User: The target is the phage ABA sandwich domain-containing protein from Paenibacillus: MTREEILSREDILRMKPGRELDAKVALAVMGFKEITVVGSHYFTDPIDTSLKSYSSDISAAWEVVEKMRTKHKQYITIIDNPHLSYDVRFSEDKSAAFVRLSSLPHAICRAALLAVMDKEAEA
The starting binder is a nanobody, numbered sequentially along its chain: QVQLVESGGGLVRTGGSLRLSCAASGSISNFKNLKWYRQAPGLQREWIATIDRDGKTDYASSVEGRFTGSRENEETVYLYLNNLEPEDTAVYYCEVTSKRFRISYWGQGTQVTVSS

Here is the predicted structure of the unmutated complex.
Amino acid sequence: MTREEILSREDILRMKPGRELDAKVALAVMGFKEITVVGSHYFTDPIDTSLKSYSSDISAAWEVVEKMRTKHKQYITIIDNPHLSYDVRFSEDKSAAFVRLSSLPHAICRAALLAVMDKEAEA
Amino acid sequence: QVQLVESGGGLVRTGGSLRLSCAASGSISNFKNLKWYRQAPGLQREWIATIDRDGKTDYASSVEGRFTGSRENEETVYLYLNNLEPEDTAVYYCEVTSKRFRISYWGQGTQVTVSS
Repeated sequence: MTREEILSREDILRMKPGRELDAKVALAVMGFKEITVVGSHYFTDPIDTSLKSYSSDISAAWEVVEKMRTKHKQYITIIDNPHLSYDVRFSEDKSAAFVRLSSLPHAICRAALLAVMDKEAEA
Repeated sequence: QVQLVESGGGLVRTGGSLRLSCAASGSISNFKNLKWYRQAPGLQREWIATIDRDGKTDYASSVEGRFTGSRENEETVYLYLNNLEPEDTAVYYCEVTSKRFRISYWGQGTQVTVSS
């Protein structure tokens, strides 16, 4: 990975649900090579495939969970808290820190990006 | 996040001129280059011009000397098309790319048709 392709931890921690977060997940986690934007519409490769709403749609977020398991060998832990929040982590050995957010799709996406970033730092 | 809209296309006769505009919904000063492409029916999209953030330009050999790009401000870039020929008939697109984030932004295009 070149320096231009690496998000900082601070960048990830500031990202809100939305198309930019969805795009980063597609690129860093799901294996897509690039995102093309035409007007307000976001596309993955191949041509005319709409970018899924990973950070706001739980069905799309679950694809992130599956990809983390199969491609990245990172396994999810989810804790549902009584204060309208979720703790989410991806880890091989339960050593990673939790991400705590009120939106589960958002928490899944943020935790996935942090896990991929940490793995790349070890390489 | 940026949205690009091209305008200024239309029907002109051989030898005519047009000015195309690329208008952004926000500042494009963070992008090193704004590029113009065109695509004729049945052909691959062709790069034709680059205008950098300082206003310096570079052109494909097929249009050099006839087309001129200029930066109006941080949100608008022009492409002046002179001495148009039927072979210039195409949809014209503007584009900016963030290589850091691997995201490219394109307009929806503006049609230029050059009649004999």

Reply: All the structures and binding effects discussed here are computational predictions, not measurements.

User: Would you expect K99H to help this binder engage the target?

Reply: No, predicted engagement seems unaffected. K99, in the binder's CDR3, only grazes the target's E4, and histidine finds no steady partner, so there is probably little to lose here. The binder's Q1 also drops its hydrogen bond to target Y42, at no evident cost. The starting design remains the running best.

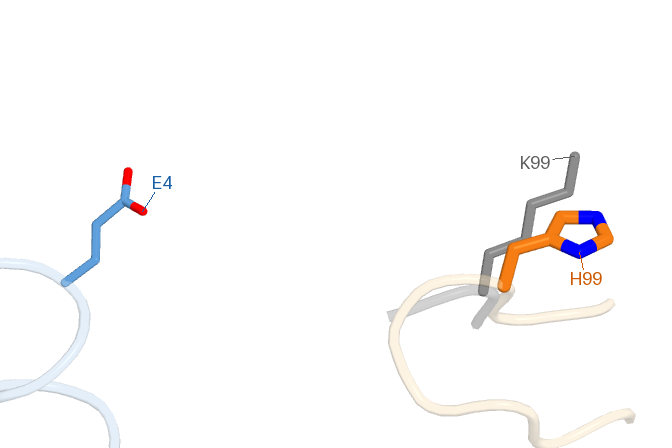
K99H near target E4, with the old side chain in gray, the new one in orange and target residues in blue. These views use one predicted model apiece and draw its polar contacts as dashes; the text counts only contacts that most of the models share.

User: Were the binder to carry K99T+R102Y+S104R, how would it fare relative to the running best?

Reply: Likely far worse, so it is set aside. In the running best, CDR3 residue R102 rests against target L27, while the backbones of R102 and S104 hydrogen-bond to the target strand carrying I35 and V37. The mutant has no reliable modelled pose, and the loss cannot be assigned to any one replacement.

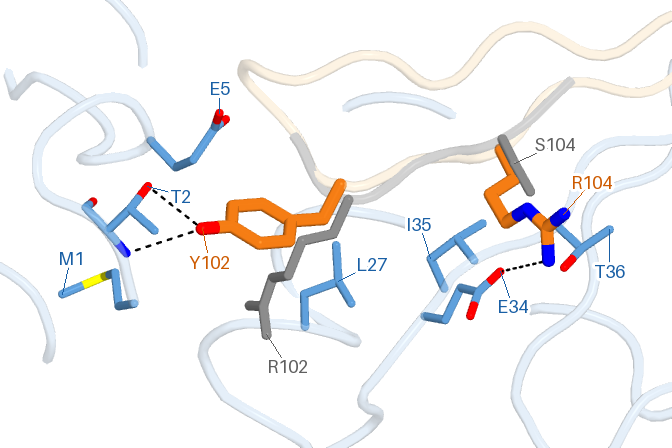
R102Y and S104R with target L27, E34, I35 and T36.

User: Does F101N leave the binder's affinity intact?

Reply: Predicted affinity actually increases. In CDR3, F101 lies against the target's L7 and helical K24, whereas asparagine hydrogen-bonds to K24. Lysine offers both a greasy stem and a polar tip, and the polar interaction may be worth more than the fit phenylalanine achieves. F101N becomes the running best.

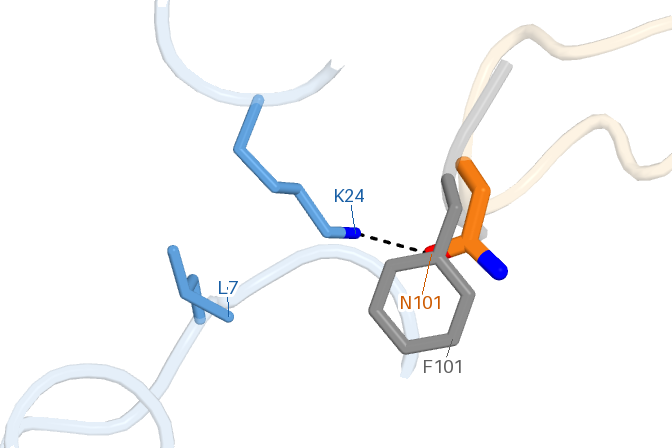
F101N with target L7 and K24.

User: How does the S98A+R100Y+R102N mutant fare compared with the running best?

Reply: It is predicted to fare far worse. The binder's S98 has no steady target contact, but R100 leans on target E4 and R102 on target L27. The mutant removes both arginines and cannot be placed with confidence, leaving the contribution of each replacement unclear.

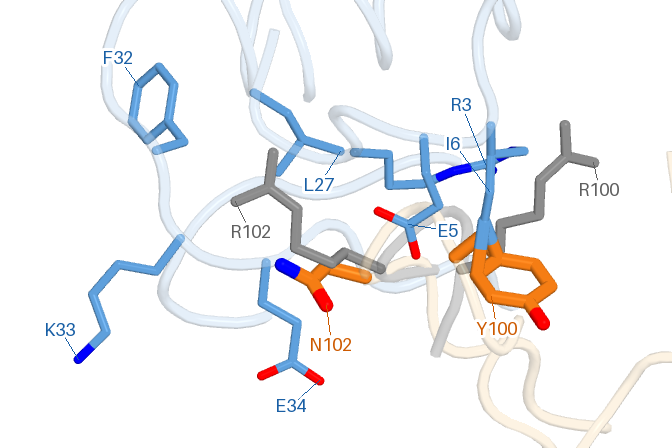
R102N and R100Y with target E5, I6, L27, K33 and E34.

User: Is the interaction likely to be reinforced by R100F+R102M+I103T?

Reply: No, it is likely to be severely undermined. Besides the arginines, this changes the binder's I103, which sits against target I35. Threonine offers less hydrophobic surface to that strand, but with no trustworthy pose and simultaneous replacements, that is only one possible cause.

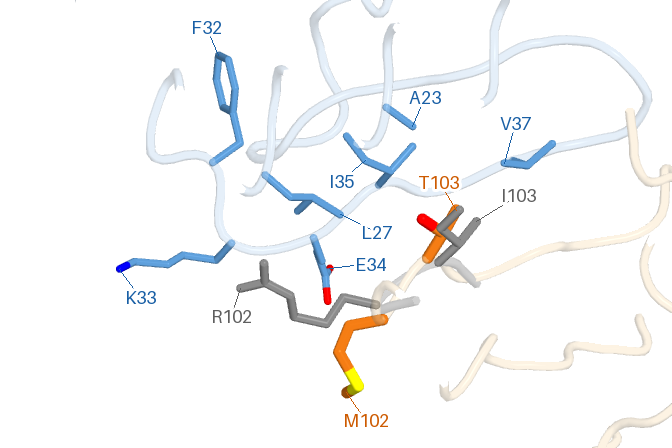
R102M and I103T with target A23, L27, I35 and V37.

User: Gain, loss or no change from N33G+N101F+R102N?

Reply: A predicted loss. The binder's position 33, in CDR1, makes no steady contact either way. F101 trades the hydrogen bond to target K24 for contact with L7, K24 and L27. N102 leaves target L27, hydrogen-bonds to the backbone of target K33, touches E34 and keeps its backbone bond to I35.

The binder's I103 also reaches L27, and R100 swaps target E4 for a salt bridge with D11. These new contacts do not add up to a better design, perhaps partly because the earlier benefit of N101 is undone.

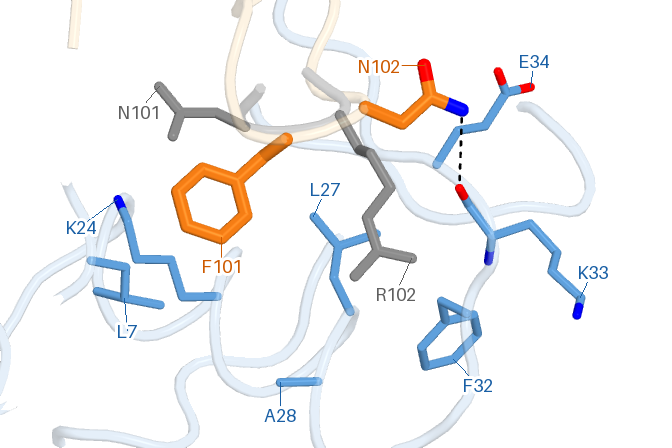
R102N and N101F with target L7, K24, L27, K33 and E34.

User: Would you expect R102N alone to help the binder engage the target?

Reply: No, it should hinder engagement greatly. The running best has R102 against target L27, and with asparagine there no dependable pose emerges. N102 did have a pose alongside F101, which suggests that it needs a large neighbor to cover the target helix once arginine is gone.

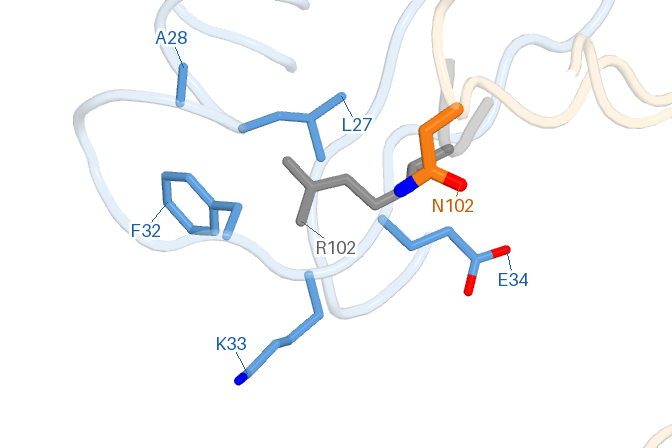
R102N with target L27, A28, F32, K33 and E34.

User: Were the binder to carry R100Y, how would it fare?

Reply: Likely far worse than the running best. Tyrosine touches target E4 just as arginine does, but the binder's neighboring N101 loses its hydrogen bond to target K24. The bulky ring may shift the loop enough to spoil that interaction.

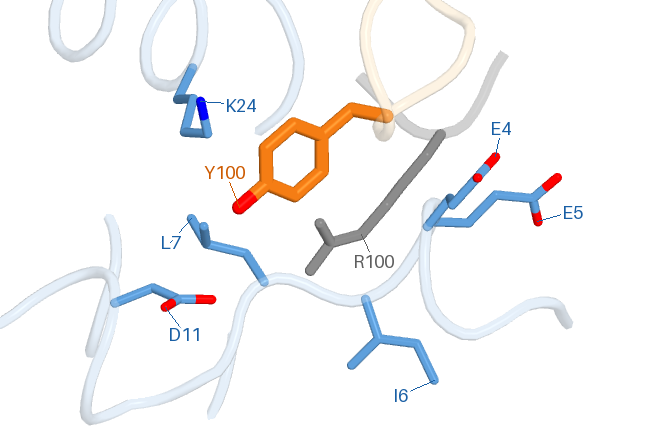
R100Y with target E4, L7, D11 and K24.

User: Does R100V leave affinity intact?

Reply: Yes, predicted affinity is intact. Valine keeps the contact with target E4, and the binder's N101 keeps its hydrogen bond. A positive charge therefore seems unnecessary at position 100, despite the acidic target residue beside it. The running best still carries only F101N.

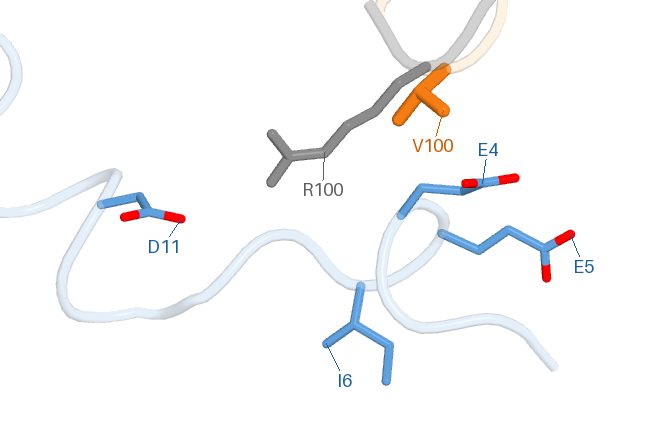
R100V with target E4, E5, I6 and D11.

User: How does N101T+R102L+I103F compare with the running best?

Reply: It is expected to fare far worse. This replaces consecutive CDR3 residues that contact the target's K24, L27 and I35. The mutant's placement is too uncertain to show which change matters, but making this stretch more hydrophobic is evidently not enough.

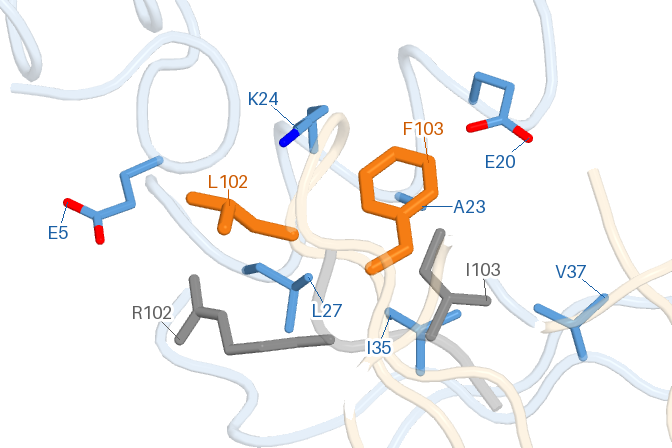
I103F and R102L with target A23, K24, L27, I35 and V37.

User: Is the interaction likely to be reinforced by R102L+I103L+S104R?

Reply: No, it is likely to be badly undermined. L102 still touches target L27, L103 contacts target I35 and V37, and R104 adds a salt bridge to target E34. However, backbone hydrogen bonds disappear between binder position 102 and target I35, and between binder W106 and target G39. R100 also leaves target E4. Frayed strand pairing may outweigh the new charge pair.

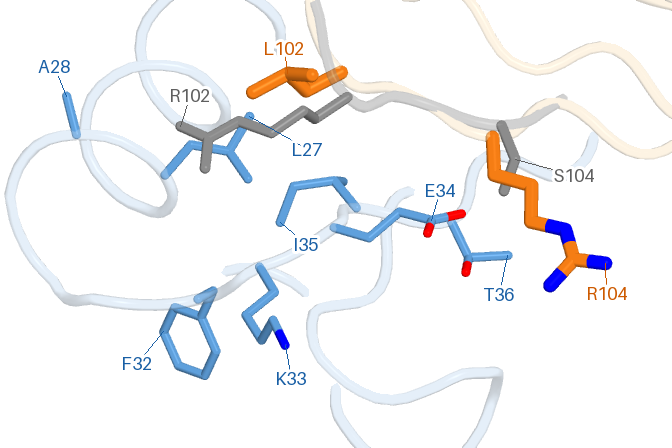
R102L and S104R with target L27, E34, I35 and T36.

User: Gain, loss or no change from R100Q+I103T+S104V?

Reply: A loss, as modelled. Q100 lets go of target E4, while T103 stays against target I35. V104 keeps the backbone bonds to I35 and V37 and adds contact with target E34. The pairing survives, so the cost may lie in the lost E4 contact or the more polar side chain at 103, though neither is isolated.

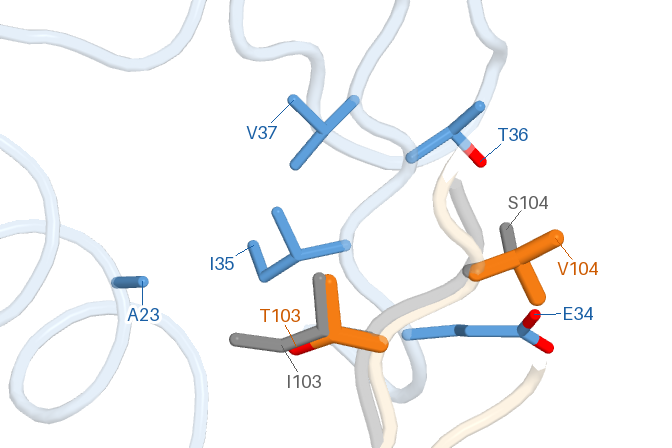
S104V and I103T with target A23, E34, I35 and V37.

User: Would you expect S98H+N101W+R102N to help the binder engage the target?

Reply: Yes, it should help, and this mutant becomes the running best. H98, like serine, has no steady contact. W101 gives up the hydrogen bond to target K24 but spreads across K24, L27 and A28 on the helix. N102 hydrogen-bonds to the backbone of target K33, touches E34 and stays paired with I35. The binder's I103 gains L27, while R100 leaves E4.

Plausibly, tryptophan and isoleucine cover L27 in place of arginine, freeing asparagine to engage the target loop. The gain belongs to the combination, since R102N alone was very costly.

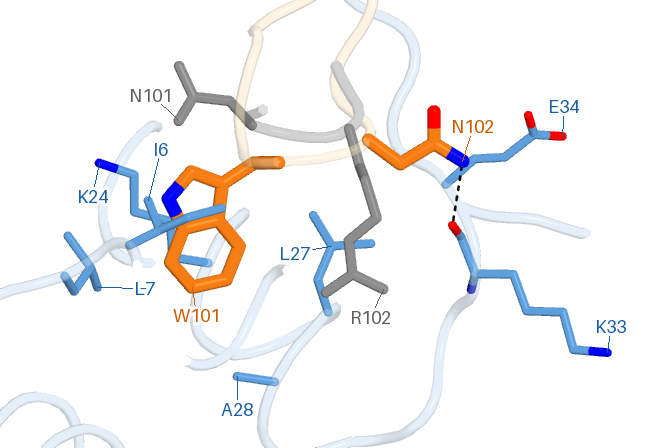
R102N and N101W with target K24, L27, A28, K33 and E34.

User: Were the binder to carry I28L, how would it fare?

Reply: Likely better than the running best, so I28L is carried forward. Neither side chain at this CDR1 position touches the target steadily, although the binder's Q1 gains contact with target E20. The effect may be indirect, and the contacts do not really explain it.

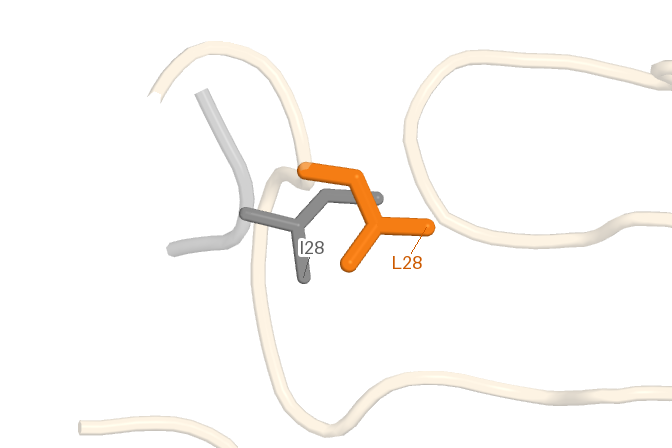
I28L, with no target residue close enough to be drawn.

User: Does R100Y leave affinity intact in this background?

Reply: Yes, predicted affinity is about the same, and the running best is unchanged. Here R100 hydrogen-bonds to target S8, while tyrosine has no steady contact, so that bond seems dispensable. The same replacement was very harmful beside N101, perhaps because that residue's hydrogen bond is easier to disturb than the broad contact of W101.

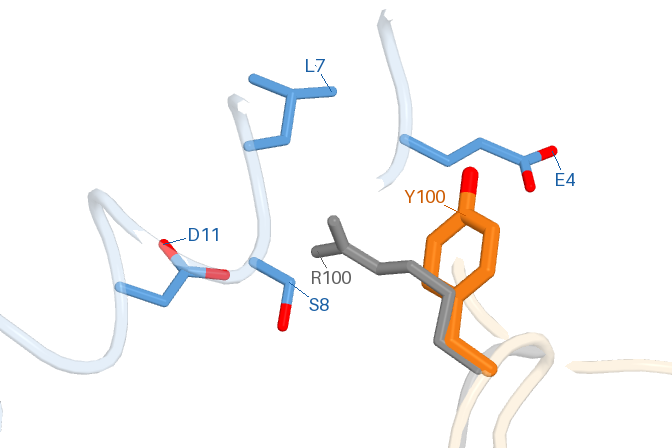
R100Y with target E4, L7, S8 and D11.

User: How does R100N+I103F+S104D compare with the running best?

Reply: It is predicted to fare far worse, with no convincing pose. The binder's I103 nestles among target A23, L27 and I35, where phenylalanine may be too bulky. Aspartate at 104 would also bring a negative charge near target E34. Either could contribute, as could the change at 100.

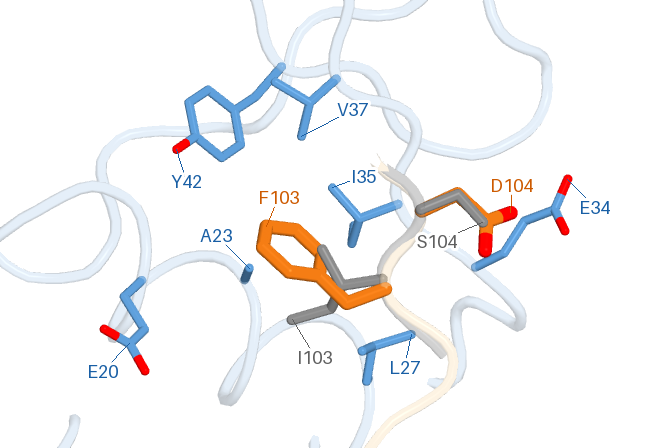
I103F and S104D with target A23, L27, E34, I35 and V37.

User: Is the interaction likely to be reinforced by I103L?

Reply: No, it is likely to be strongly undermined. Leucine keeps target A23 and I35 but trades L27 for V37, and a new hydrogen bond from the binder's S104 to target E34 does not compensate. The side chains are the same size, so shape probably matters: isoleucine branches next to the backbone, which suits a strand and may help it reach L27.

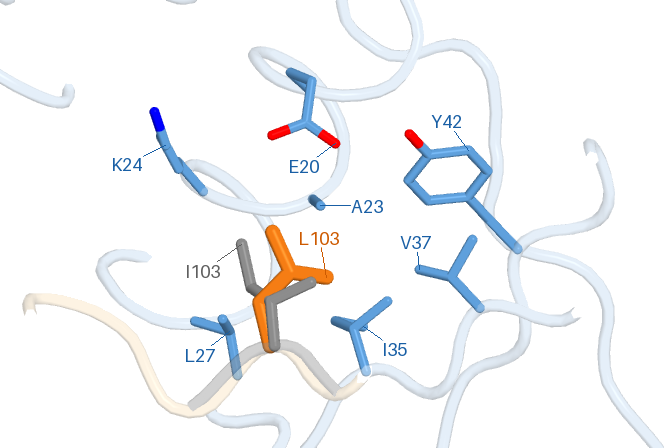
I103L with target A23, L27, I35 and V37.

User: Gain, loss or no change from W101F?

Reply: A large predicted loss. Phenylalanine keeps target K24 and L27 but no longer reaches A28, suggesting that tryptophan's larger ring system covers this helix better. Size is not the whole story, because asparagine beat phenylalanine when the binder still had R102.

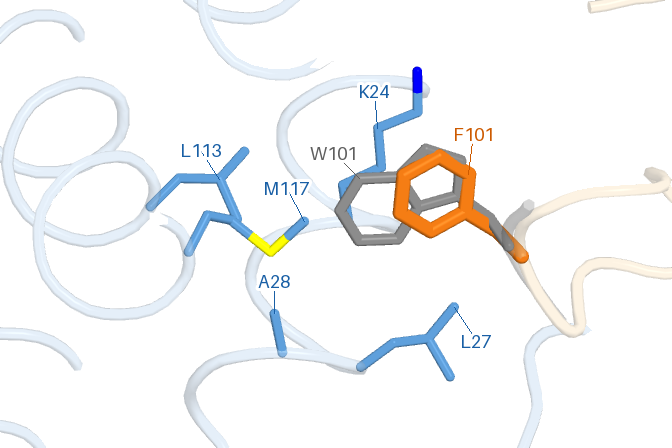
W101F with target K24, L27, A28, L113 and M117.

User: Which design is best overall?

Reply: The best carries I28L+S98H+F101W+R102N relative to the start. It is predicted to be far better than the starting nanobody, with moderate confidence in the modelled interface.

Its sequence is: QVQLVESGGGLVRTGGSLRLSCAASGSLSNFKNLKWYRQAPGLQREWIATIDRDGKTDYASSVEGRFTGSRENEETVYLYLNNLEPEDTAVYYCEVTHKRWNISYWGQGTQVTVSS

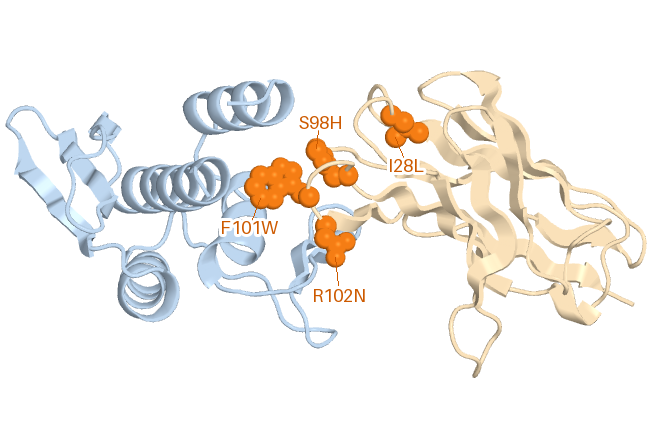
The whole final complex, with the target in pale blue, the binder in pale orange and side chains that differ from the start as orange spheres.

User: What does this target want from a binder?

Reply: The predictions favor a CDR3 that pairs with the target's strand, through backbone hydrogen bonds from binder positions 102, 104 and 106 to I35 and V37, while its side chains cover the neighboring helix. They favor tryptophan at 101, across target K24, L27 and A28, and isoleucine at 103, among A23, L27 and I35. With those in place, asparagine at 102 suits the target loop at K33 and E34.

Serine remains at 104, where alternatives appear only in combinations that fare worse. The binder's Q1 and Y105 add contacts around target E20, V37 and Y42, and leucine is favored at binder position 28 for unclear reasons. Positions 99 and 100 look more forgiving, although tolerance at 100 depends on the background.

The predictions argue against phenylalanine at 101, leucine at 103, and tyrosine at 100 or asparagine at 102 beside N101. They also discourage combinations that add side-chain contacts at the expense of the backbone pairing.